The starting design is a 63-residue minibinder that lays three helices against its target, an ImmA/IrrE family metallo-endopeptidase from Alloscardovia omnicolens.

Target sequence: MCIVEDTLPGALCGYYDDTQRVIHVDSRLSYRQRRCVLVHELWHAVFHHEPSIHVYACKDELRVRRLTARLLISVDDYKMAELMFDGEPFAMAQELEVTQQVLQDFQSLLKEHSDLCEVEMLGLPVVVA

Starting binder: MVRFLASLSPRDRARIRRVMREERAEMAANGQLSPEQEEIFEEIERYFEEADELAANGGSFNF

Predicted complex (target, then binder):
């Protein structure tokens, strides 16, 4: 399995080519973006997700986004960032060293778990998709 | 791959390895881990081991 860094078209940050088993990463990314893209594409590789011309299957992409957010953000770090910045999303994402999408995905996970038990939200594993 | 992983912080490499081991174990417990997926998890683990070695040896010489 290989990683290729190259200038990608448009706003595309990365993708996984399952046919050739190559992860493509945009060479212009910040460290924060690189770590998010790497983790995201590694999950696609683990699951043998083949991209269509347009998108991965909606369910496949959602599973990968949830696993990525769980991997990159701890509940303790999230709580500290929320207190420090009064919930401001740009400052929080920068503090947590993630993209806005990853932060948003993590917040979605917290909402799902709060419906089950708030005490359970502190350090629990990601819900199986 | 190894040089890309070596460019990550040691903390990030350790976190990625730990979470991937946890997910592999969960997939196995649920009967959802195929032999092909197991091979991919092992391949990724080897890349991280090599990246840790490269970073420990001063990594900058291999960029």
């Amino acid at each position: 399995m290989c990683i290729v860094e190259d200038t990608l078209p448009g706003a595309l940050c990365g993708y996984y080519d399952d046919t050739q088993r190559v992860i493509h990463v945009d060479s212009r990314l910040s460290y924060r973006q690189r770590r998010c893209v790497l983790v995201h594409e590694l999950w696609h590789a683990v699951f043998h997700h083949e991209p269509s011309i347009h998108v991965y299957a909606c369910k496949d992409e959602l599973r990968v986004r949830r696993l990525t957010a769980r991997l990159l953000i701890s509940v303790d770090d999230y709580k500290m960032a929320e207190l420090m910045f009064d919930g401001e999303p740009f400052a929080m994402a920068q503090e947590l060293e993630v993209t806005q999408q990853v932060l948003q995905d993590f917040q979605s996970l917290l909402k799902e778990h709060s419906d089950l038990c708030e005490v359970e939200m502190l350090g629990l594993p990601v819900v199986v998709a | 791959m190894v040089r890309f992983l070596a460019s990550l912080s040691p903390r990030d490499r350790a976190r990625i390895r730990r979470v991937m081991r946890e997910e592999r174990a969960e997939m196995a417990a649920n009967g959802q881990l195929s032999p092909e997926q197991e091979e991919i998890f092992e391949e990724i683990e080897r890349y991280f081991e090599e990246a840790d070695e490269l970073a420990a040896n001063g990594g900058s010489f291999n960029f």

All structures and outcomes here come from computed predictions, not from measurements.

The binder's first helix sits by target Ile3, Arg34 and Leu38. Its second sets Ile16, Val19 and Met20 against a hydrophobic surface formed by target Val39, Leu42, Trp43 and Leu71, with salt bridges on either side. Its third runs from target His48 past Val46 to Arg21 and Met1. Each trial makes one edit to the baseline, the best binder so far, which at first is the starting design.

## Trial 1: Ile16Arg

What does Ile16Arg do in the second helix? It ranks far worse than the baseline. Isoleucine rests against target Val39 and Leu71, whereas the arginine variant cannot be placed reliably. Burying a long, charged side chain among these nonpolar residues is the likely cost.

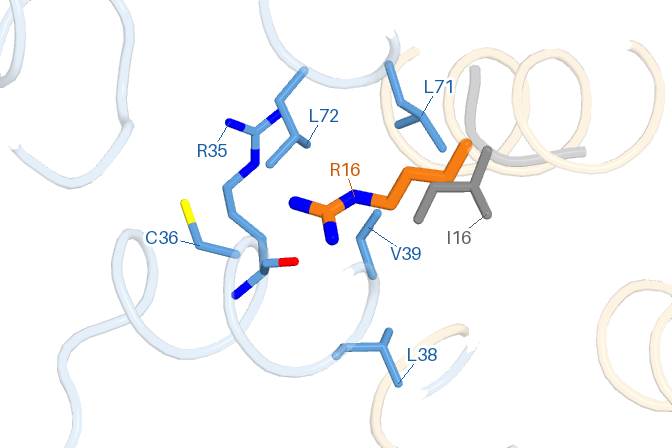
Ile16Arg laid onto the earlier pose near target Val39 and Leu71, with the old side chain gray, the new one orange and target residues blue. Here and below, any dashes link polar atoms that lie close in one sampled model; a bond that most other predictions lack is treated as absent in the text.

## Trial 2: Met20Phe

How does Met20Phe fare, one turn further along? It is computed to be strongly unfavorable. Methionine lies against target Leu42 and Trp43, and with phenylalanine the binder's placement becomes uncertain. Both are hydrophobic, but a flexible chain may fit where a rigid ring struggles.

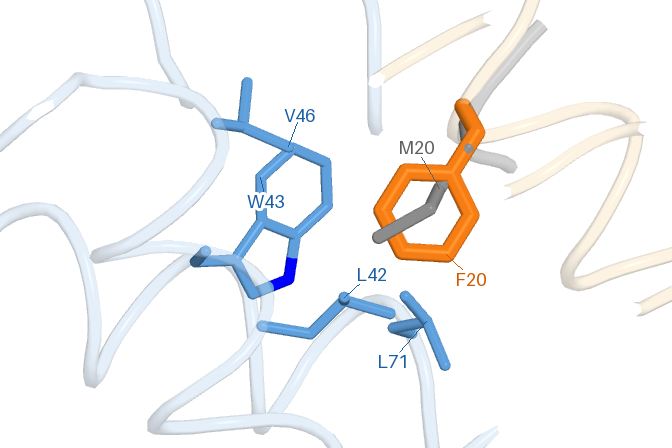
Met20Phe beside target Leu42, Trp43, Val46 and Leu71.

## Trial 3: Glu26Tyr

What follows from Glu26Tyr, late in the second helix? The variant underperforms in silico. Neither side chain keeps a steady hold on the target. Elsewhere, target Trp43 gains contact with binder Val19 and loses it with binder Phe41, a shift that does not clearly explain the result.

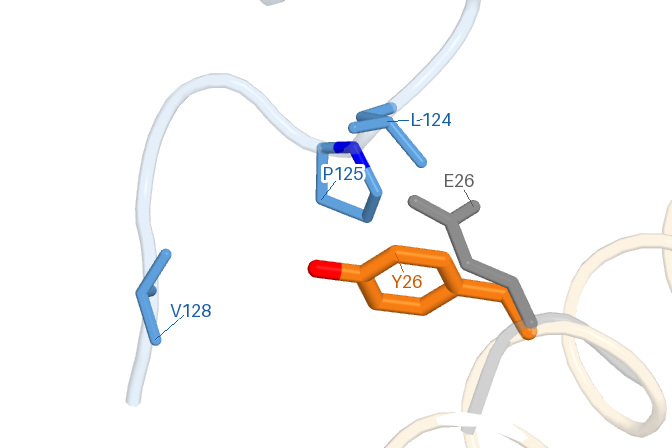
Glu26Tyr with target Leu124, Pro125 and Val128.

## Trial 4: Val19Leu

Does Val19Leu, which adds one carbon, change the ranking? It ranks worse. Both side chains reach from the second helix to target Leu71, so the extra bulk finds no new partner. The contacts alone do not explain the decline.

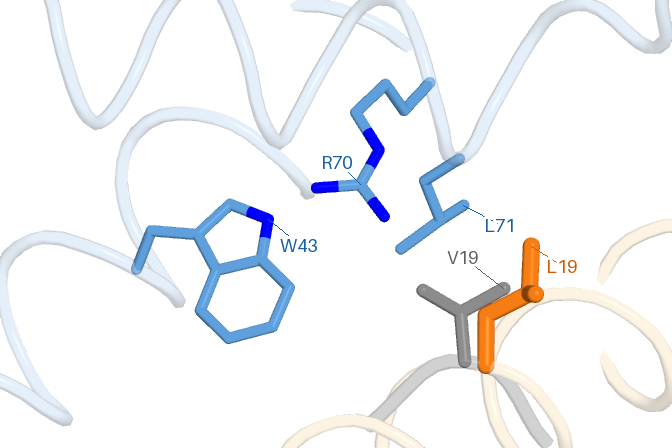
Val19Leu near target Trp43, Arg70 and Leu71.

## Trial 5: Met1Phe

What happens with Met1Phe at the binder's N-terminus? It is predicted to impair binding severely. The binder's methionine nestles against target Met1 and Ile3, while the variant has no dependable pose. The ring may be too broad or stiff for this spot.

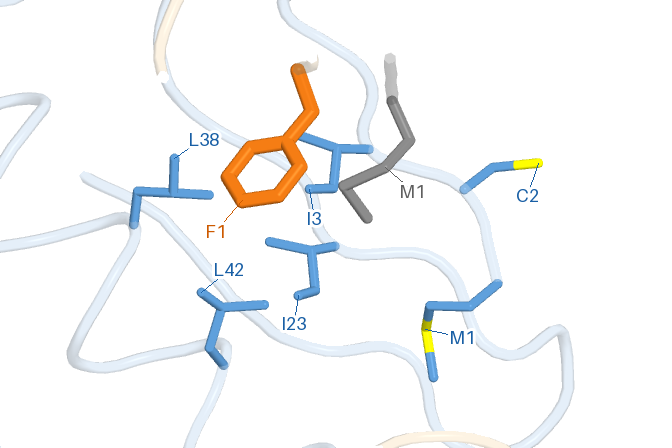
Met1Phe among target Met1, Ile3, Ile23 and Leu38.

## Trial 6: Ile44Leu

How does Ile44Leu, in the third helix, compare with the baseline? It is computed to be unfavorable. Isoleucine contacts target Leu42, but the leucine variant cannot be positioned with confidence. Since the two side chains are isomers, shape is a likelier cause than size.

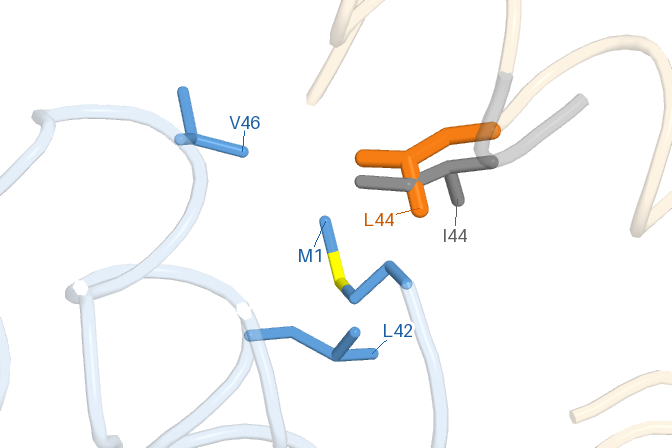
Ile44Leu beside target Met1, Leu42 and Val46.

## Trial 7: Glu26Leu

What does Glu26Leu do in the second helix? It ranks about the same, so the baseline stays. Like glutamate, leucine makes no lasting target contact. This suggests that the earlier tyrosine result reflects something about tyrosine, rather than the loss of charge.

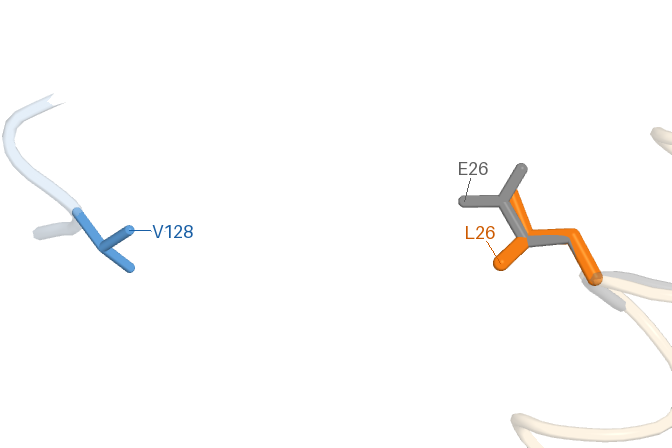
Glu26Leu with target Val128.

## Trial 8: Glu36Gln

Does Glu36Gln, which removes a charge early in the third helix, matter? Predicted binding is essentially unchanged. Either side chain only grazes target His48, so the charge seems to contribute little.

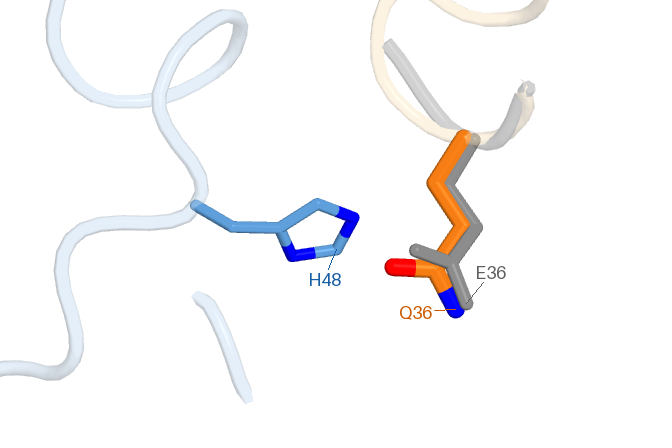
Glu36Gln next to target His48.

## Trial 9: Glu43Arg

What comes of the charge reversal Glu43Arg in the third helix? It is predicted to impair binding. Glutamate forms a salt bridge with target Arg21, lies against target Met1 and hydrogen-bonds to that residue's backbone. Arginine merely brushes target Met1, which gains contact with binder Ile44. Losing both polar links and bringing like charges together probably accounts for the cost.

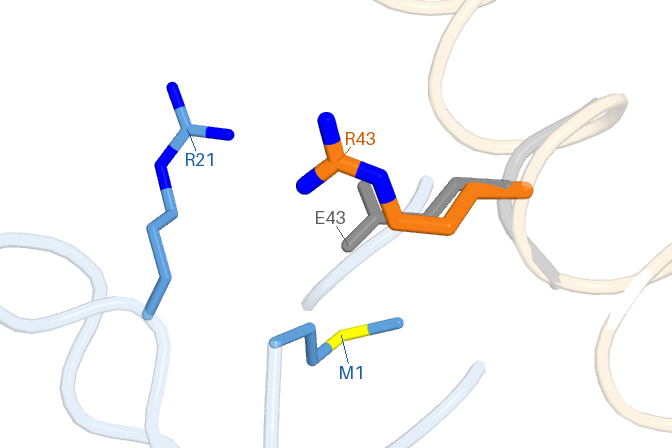
Glu43Arg beside target Met1 and Arg21.

## Trial 10: Met27Leu

Where does Met27Leu, late in the second helix, rank? It comes out about level with the baseline. Methionine rests on target Phe47, while leucine only skims target Phe47 and Arg63. Close packing here appears dispensable.

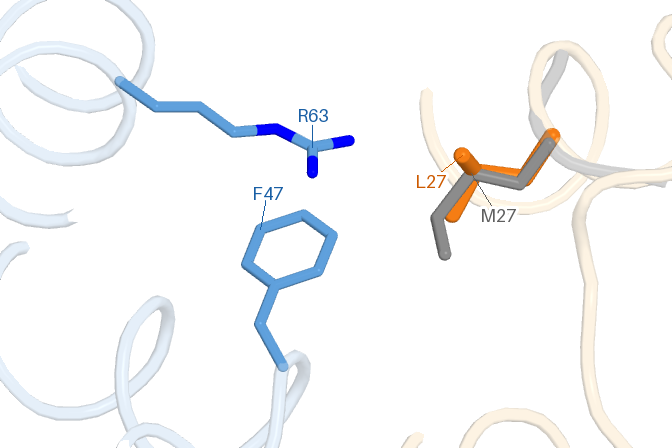
Met27Leu near target Phe47 and Arg63.

## Trial 11: Asn30Val

What is the effect of Asn30Val at the end of the second helix? It is computed to be neutral. Neither residue engages the target steadily, so the added hydrophobic surface presumably goes unused.

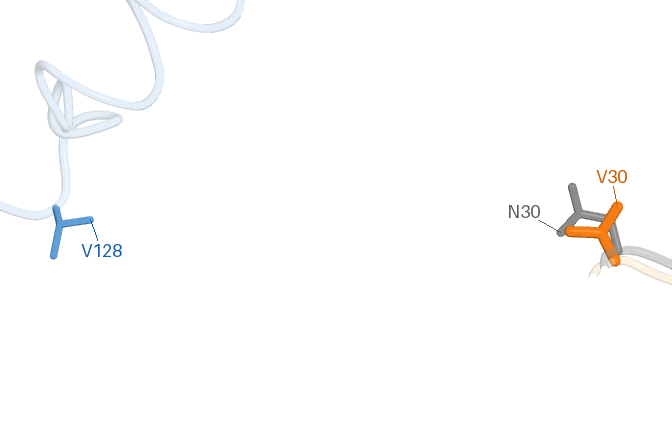
Asn30Val with target Val128.

## Trial 12: Leu5Phe

How does the first helix take Leu5Phe? The variant ranks worse. Leucine sits against target Leu38, whereas phenylalanine makes only glancing contact with target Leu42. Binder Phe4 also loses target Glu5, and target Tyr31 loses both its packing with binder Leu8 and its hydrogen bond to the backbone of binder Ser9. The larger ring may displace the helix and the following loop with little in return.

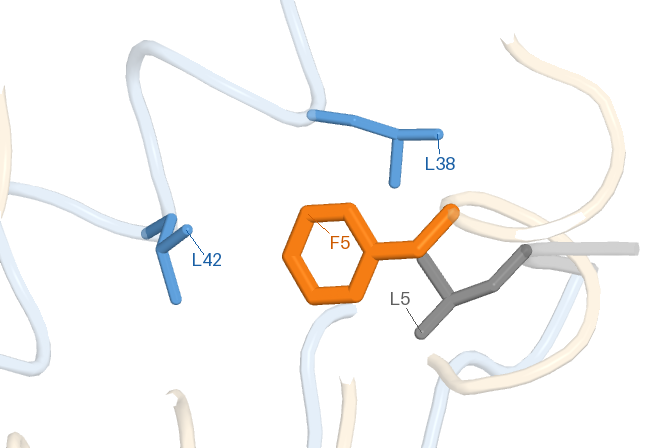
Leu5Phe beside target Leu38 and Leu42.

## Trial 13: Glu36Asp

What about Glu36Asp, which keeps the charge on a shorter side chain? The ranking hardly moves. Contact with target His48 remains marginal, so length seems to matter as little as charge does here.

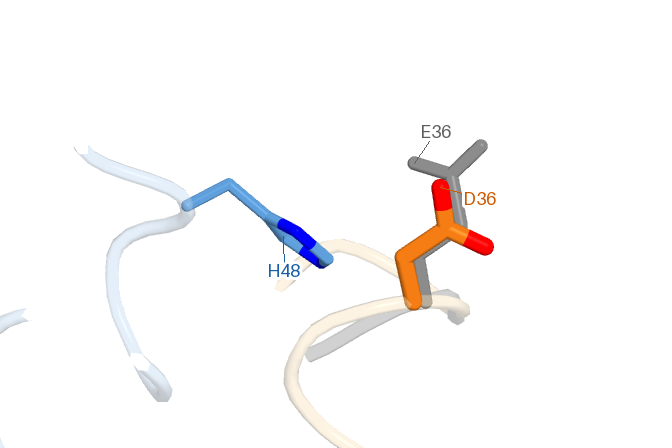
Glu36Asp next to target His48.

## Trial 14: Val19Tyr

What does Val19Tyr do in the second helix? It is predicted to improve binding, and the variant becomes the baseline. Valine touches only target Leu71, while tyrosine keeps that contact and adds target Arg70. A flat ring can lie along an arginine side chain, and this extra reach may be what leucine lacks at the same position.

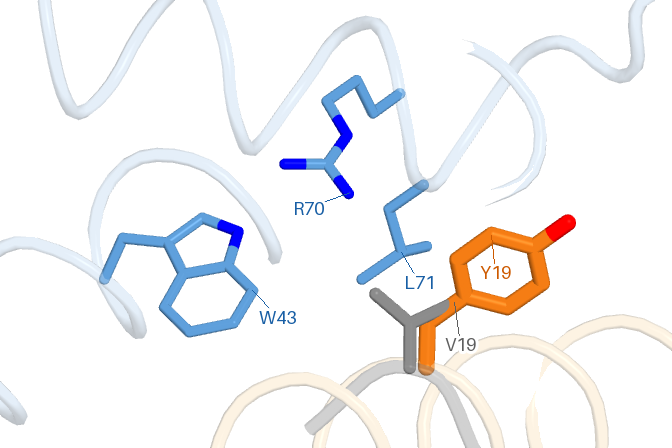
Val19Tyr near target Trp43, Arg70 and Leu71.

## Trial 15: Met20Phe

With binder Tyr19 in place, how does Met20Phe fare? It underperforms the new baseline in silico, so methionine stays. Phenylalanine keeps target Leu42 and Trp43 and adds Leu71, while binder Arg15 gains a hydrogen bond to the backbone of target Leu72. These gains do not explain the result, but losses on two baselines suggest that the ring fits awkwardly.

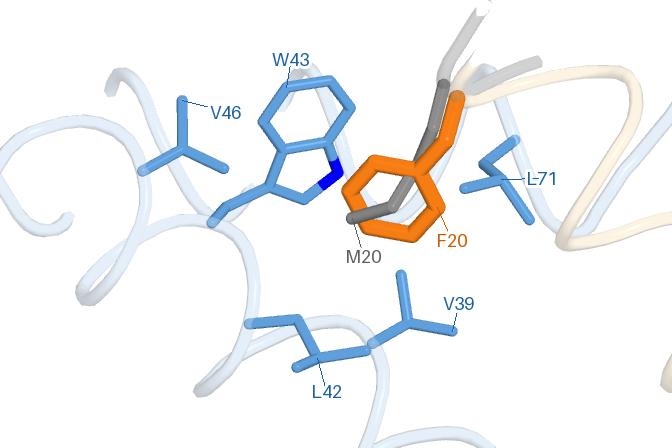
Met20Phe among target Val39, Leu42, Trp43, Val46 and Leu71.

## Trial 16: Ile40Thr

What follows when Ile40Thr puts a small polar residue in the third helix? The edit is computed to be favorable and is carried forward. Isoleucine lies against target Ala45, Val46 and His48. Threonine gives up Ala45, keeps Val46 and hydrogen-bonds to His48. Its methyl and hydroxyl groups plausibly suit this border between a nonpolar helix surface and a polar loop residue.

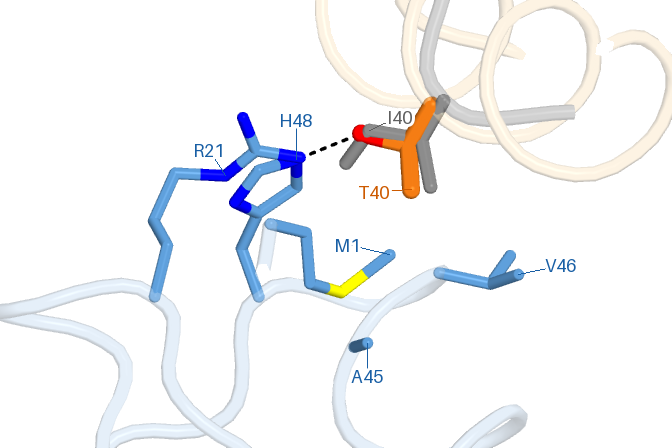
Ile40Thr near target Arg21, Ala45, Val46 and His48.

## Trial 17: Phe4Gln

How does Phe4Gln in the first helix compare? It outperforms the baseline in silico and is kept. Phenylalanine contacts target Ile3, Glu5, Val25, Arg34 and Leu38, of which glutamine retains only Ile3. Binder Leu5 also loses target Leu38, and binder Leu8 and Ser9 lose target Tyr31.

In exchange, binder Met1 meets target Cys2, binder Asp12 settles against target Arg35, and binder Arg15 hydrogen-bonds to the backbone of target Arg70. Removing the ring may let the second helix seat better, though the local contacts alone would not suggest a gain.

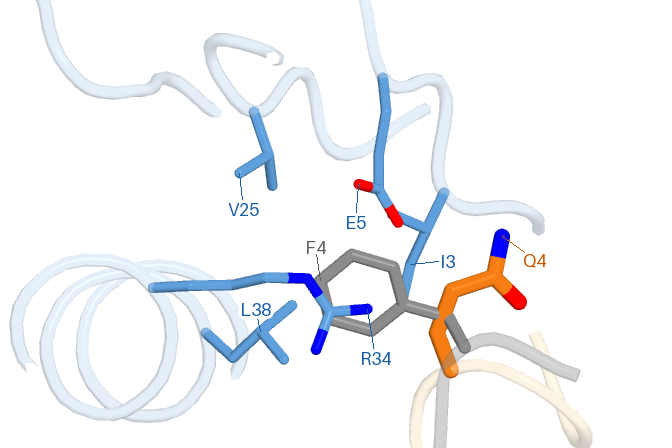
Phe4Gln among target Ile3, Glu5, Val25, Arg34 and Leu38.

## Trial 18: Glu36Ala

Does trimming a side chain with Glu36Ala make a difference? It is computed to be neutral, and glutamate stays. In this baseline, binder residue 36 rests against target His48 and hydrogen-bonds to it through its own backbone. Alanine preserves both contacts, so the carboxylate appears unnecessary.

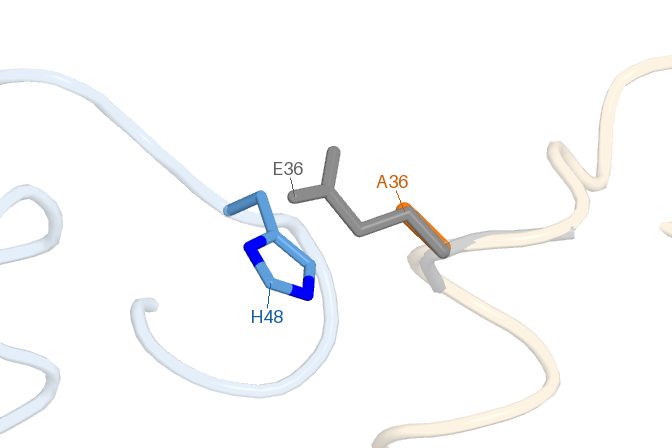
Glu36Ala next to target His48.

## Trial 19: Ile44Gln

What does Ile44Gln do in the third helix? It ranks about the same and is not adopted. Isoleucine now contacts target Met1. Glutamine keeps that contact, adds target Val46 and hydrogen-bonds to the backbone of target Leu42. That bond, which leucine's side chain cannot make, may just offset the cost of taking an amide out of water.

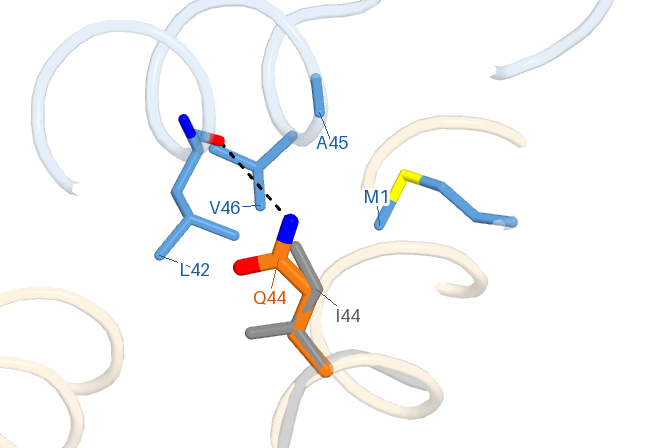
Ile44Gln near target Met1, Leu42, Ala45 and Val46.

## What the predictions favor

The best design carries Val19Tyr, Ile40Thr and Phe4Gln. It ranks far better than the start, and its interface is predicted with confidence.

Final binder: MVRQLASLSPRDRARIRRYMREERAEMAANGQLSPEQEETFEEIERYFEEADELAANGGSFNF

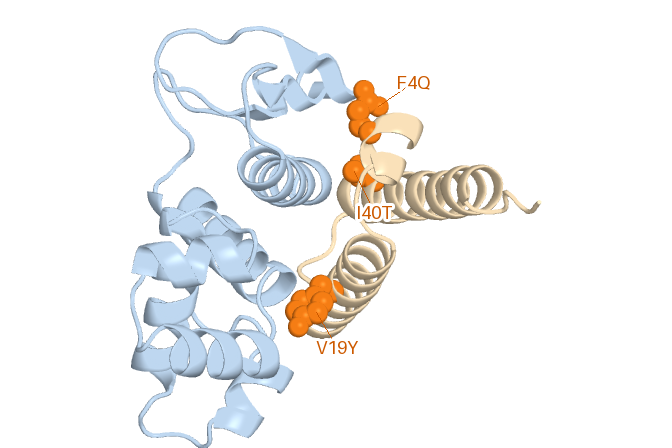
The final complex, with the target pale blue, the binder pale orange and the side chains from Phe4Gln, Val19Tyr and Ile40Thr as orange spheres.

The predictions favor a second helix that covers target Val39, Leu42, Trp43 and Leu71 with an aliphatic residue at binder position 16, a flexible methionine at 20 and a tyrosine at 19 that reaches target Arg70. Salt bridges surround this core, joining binder Arg11, Asp12, Glu23 and Glu43 to target Asp77, Arg35, Arg63 and Arg21, respectively. Of these binder positions, only 43 is tested, and it prefers glutamate to arginine.

Toward the edges, polar residues are favored at two binder positions: glutamine at 4, and threonine at 40, which in the final model hydrogen-bonds to both target Arg21 and His48. Binder positions 27, 30 and 36 tolerate the edits tried, 26 accepts leucine, and 44 accepts glutamine on the final baseline.

The predictions disfavor arginine at binder positions 16 and 43, phenylalanine at 1, 5 and 20, leucine at 19 and 44, and tyrosine at 26. Overall, they reward side chains that match the local shape and polarity more consistently than those that simply add bulk or contacts.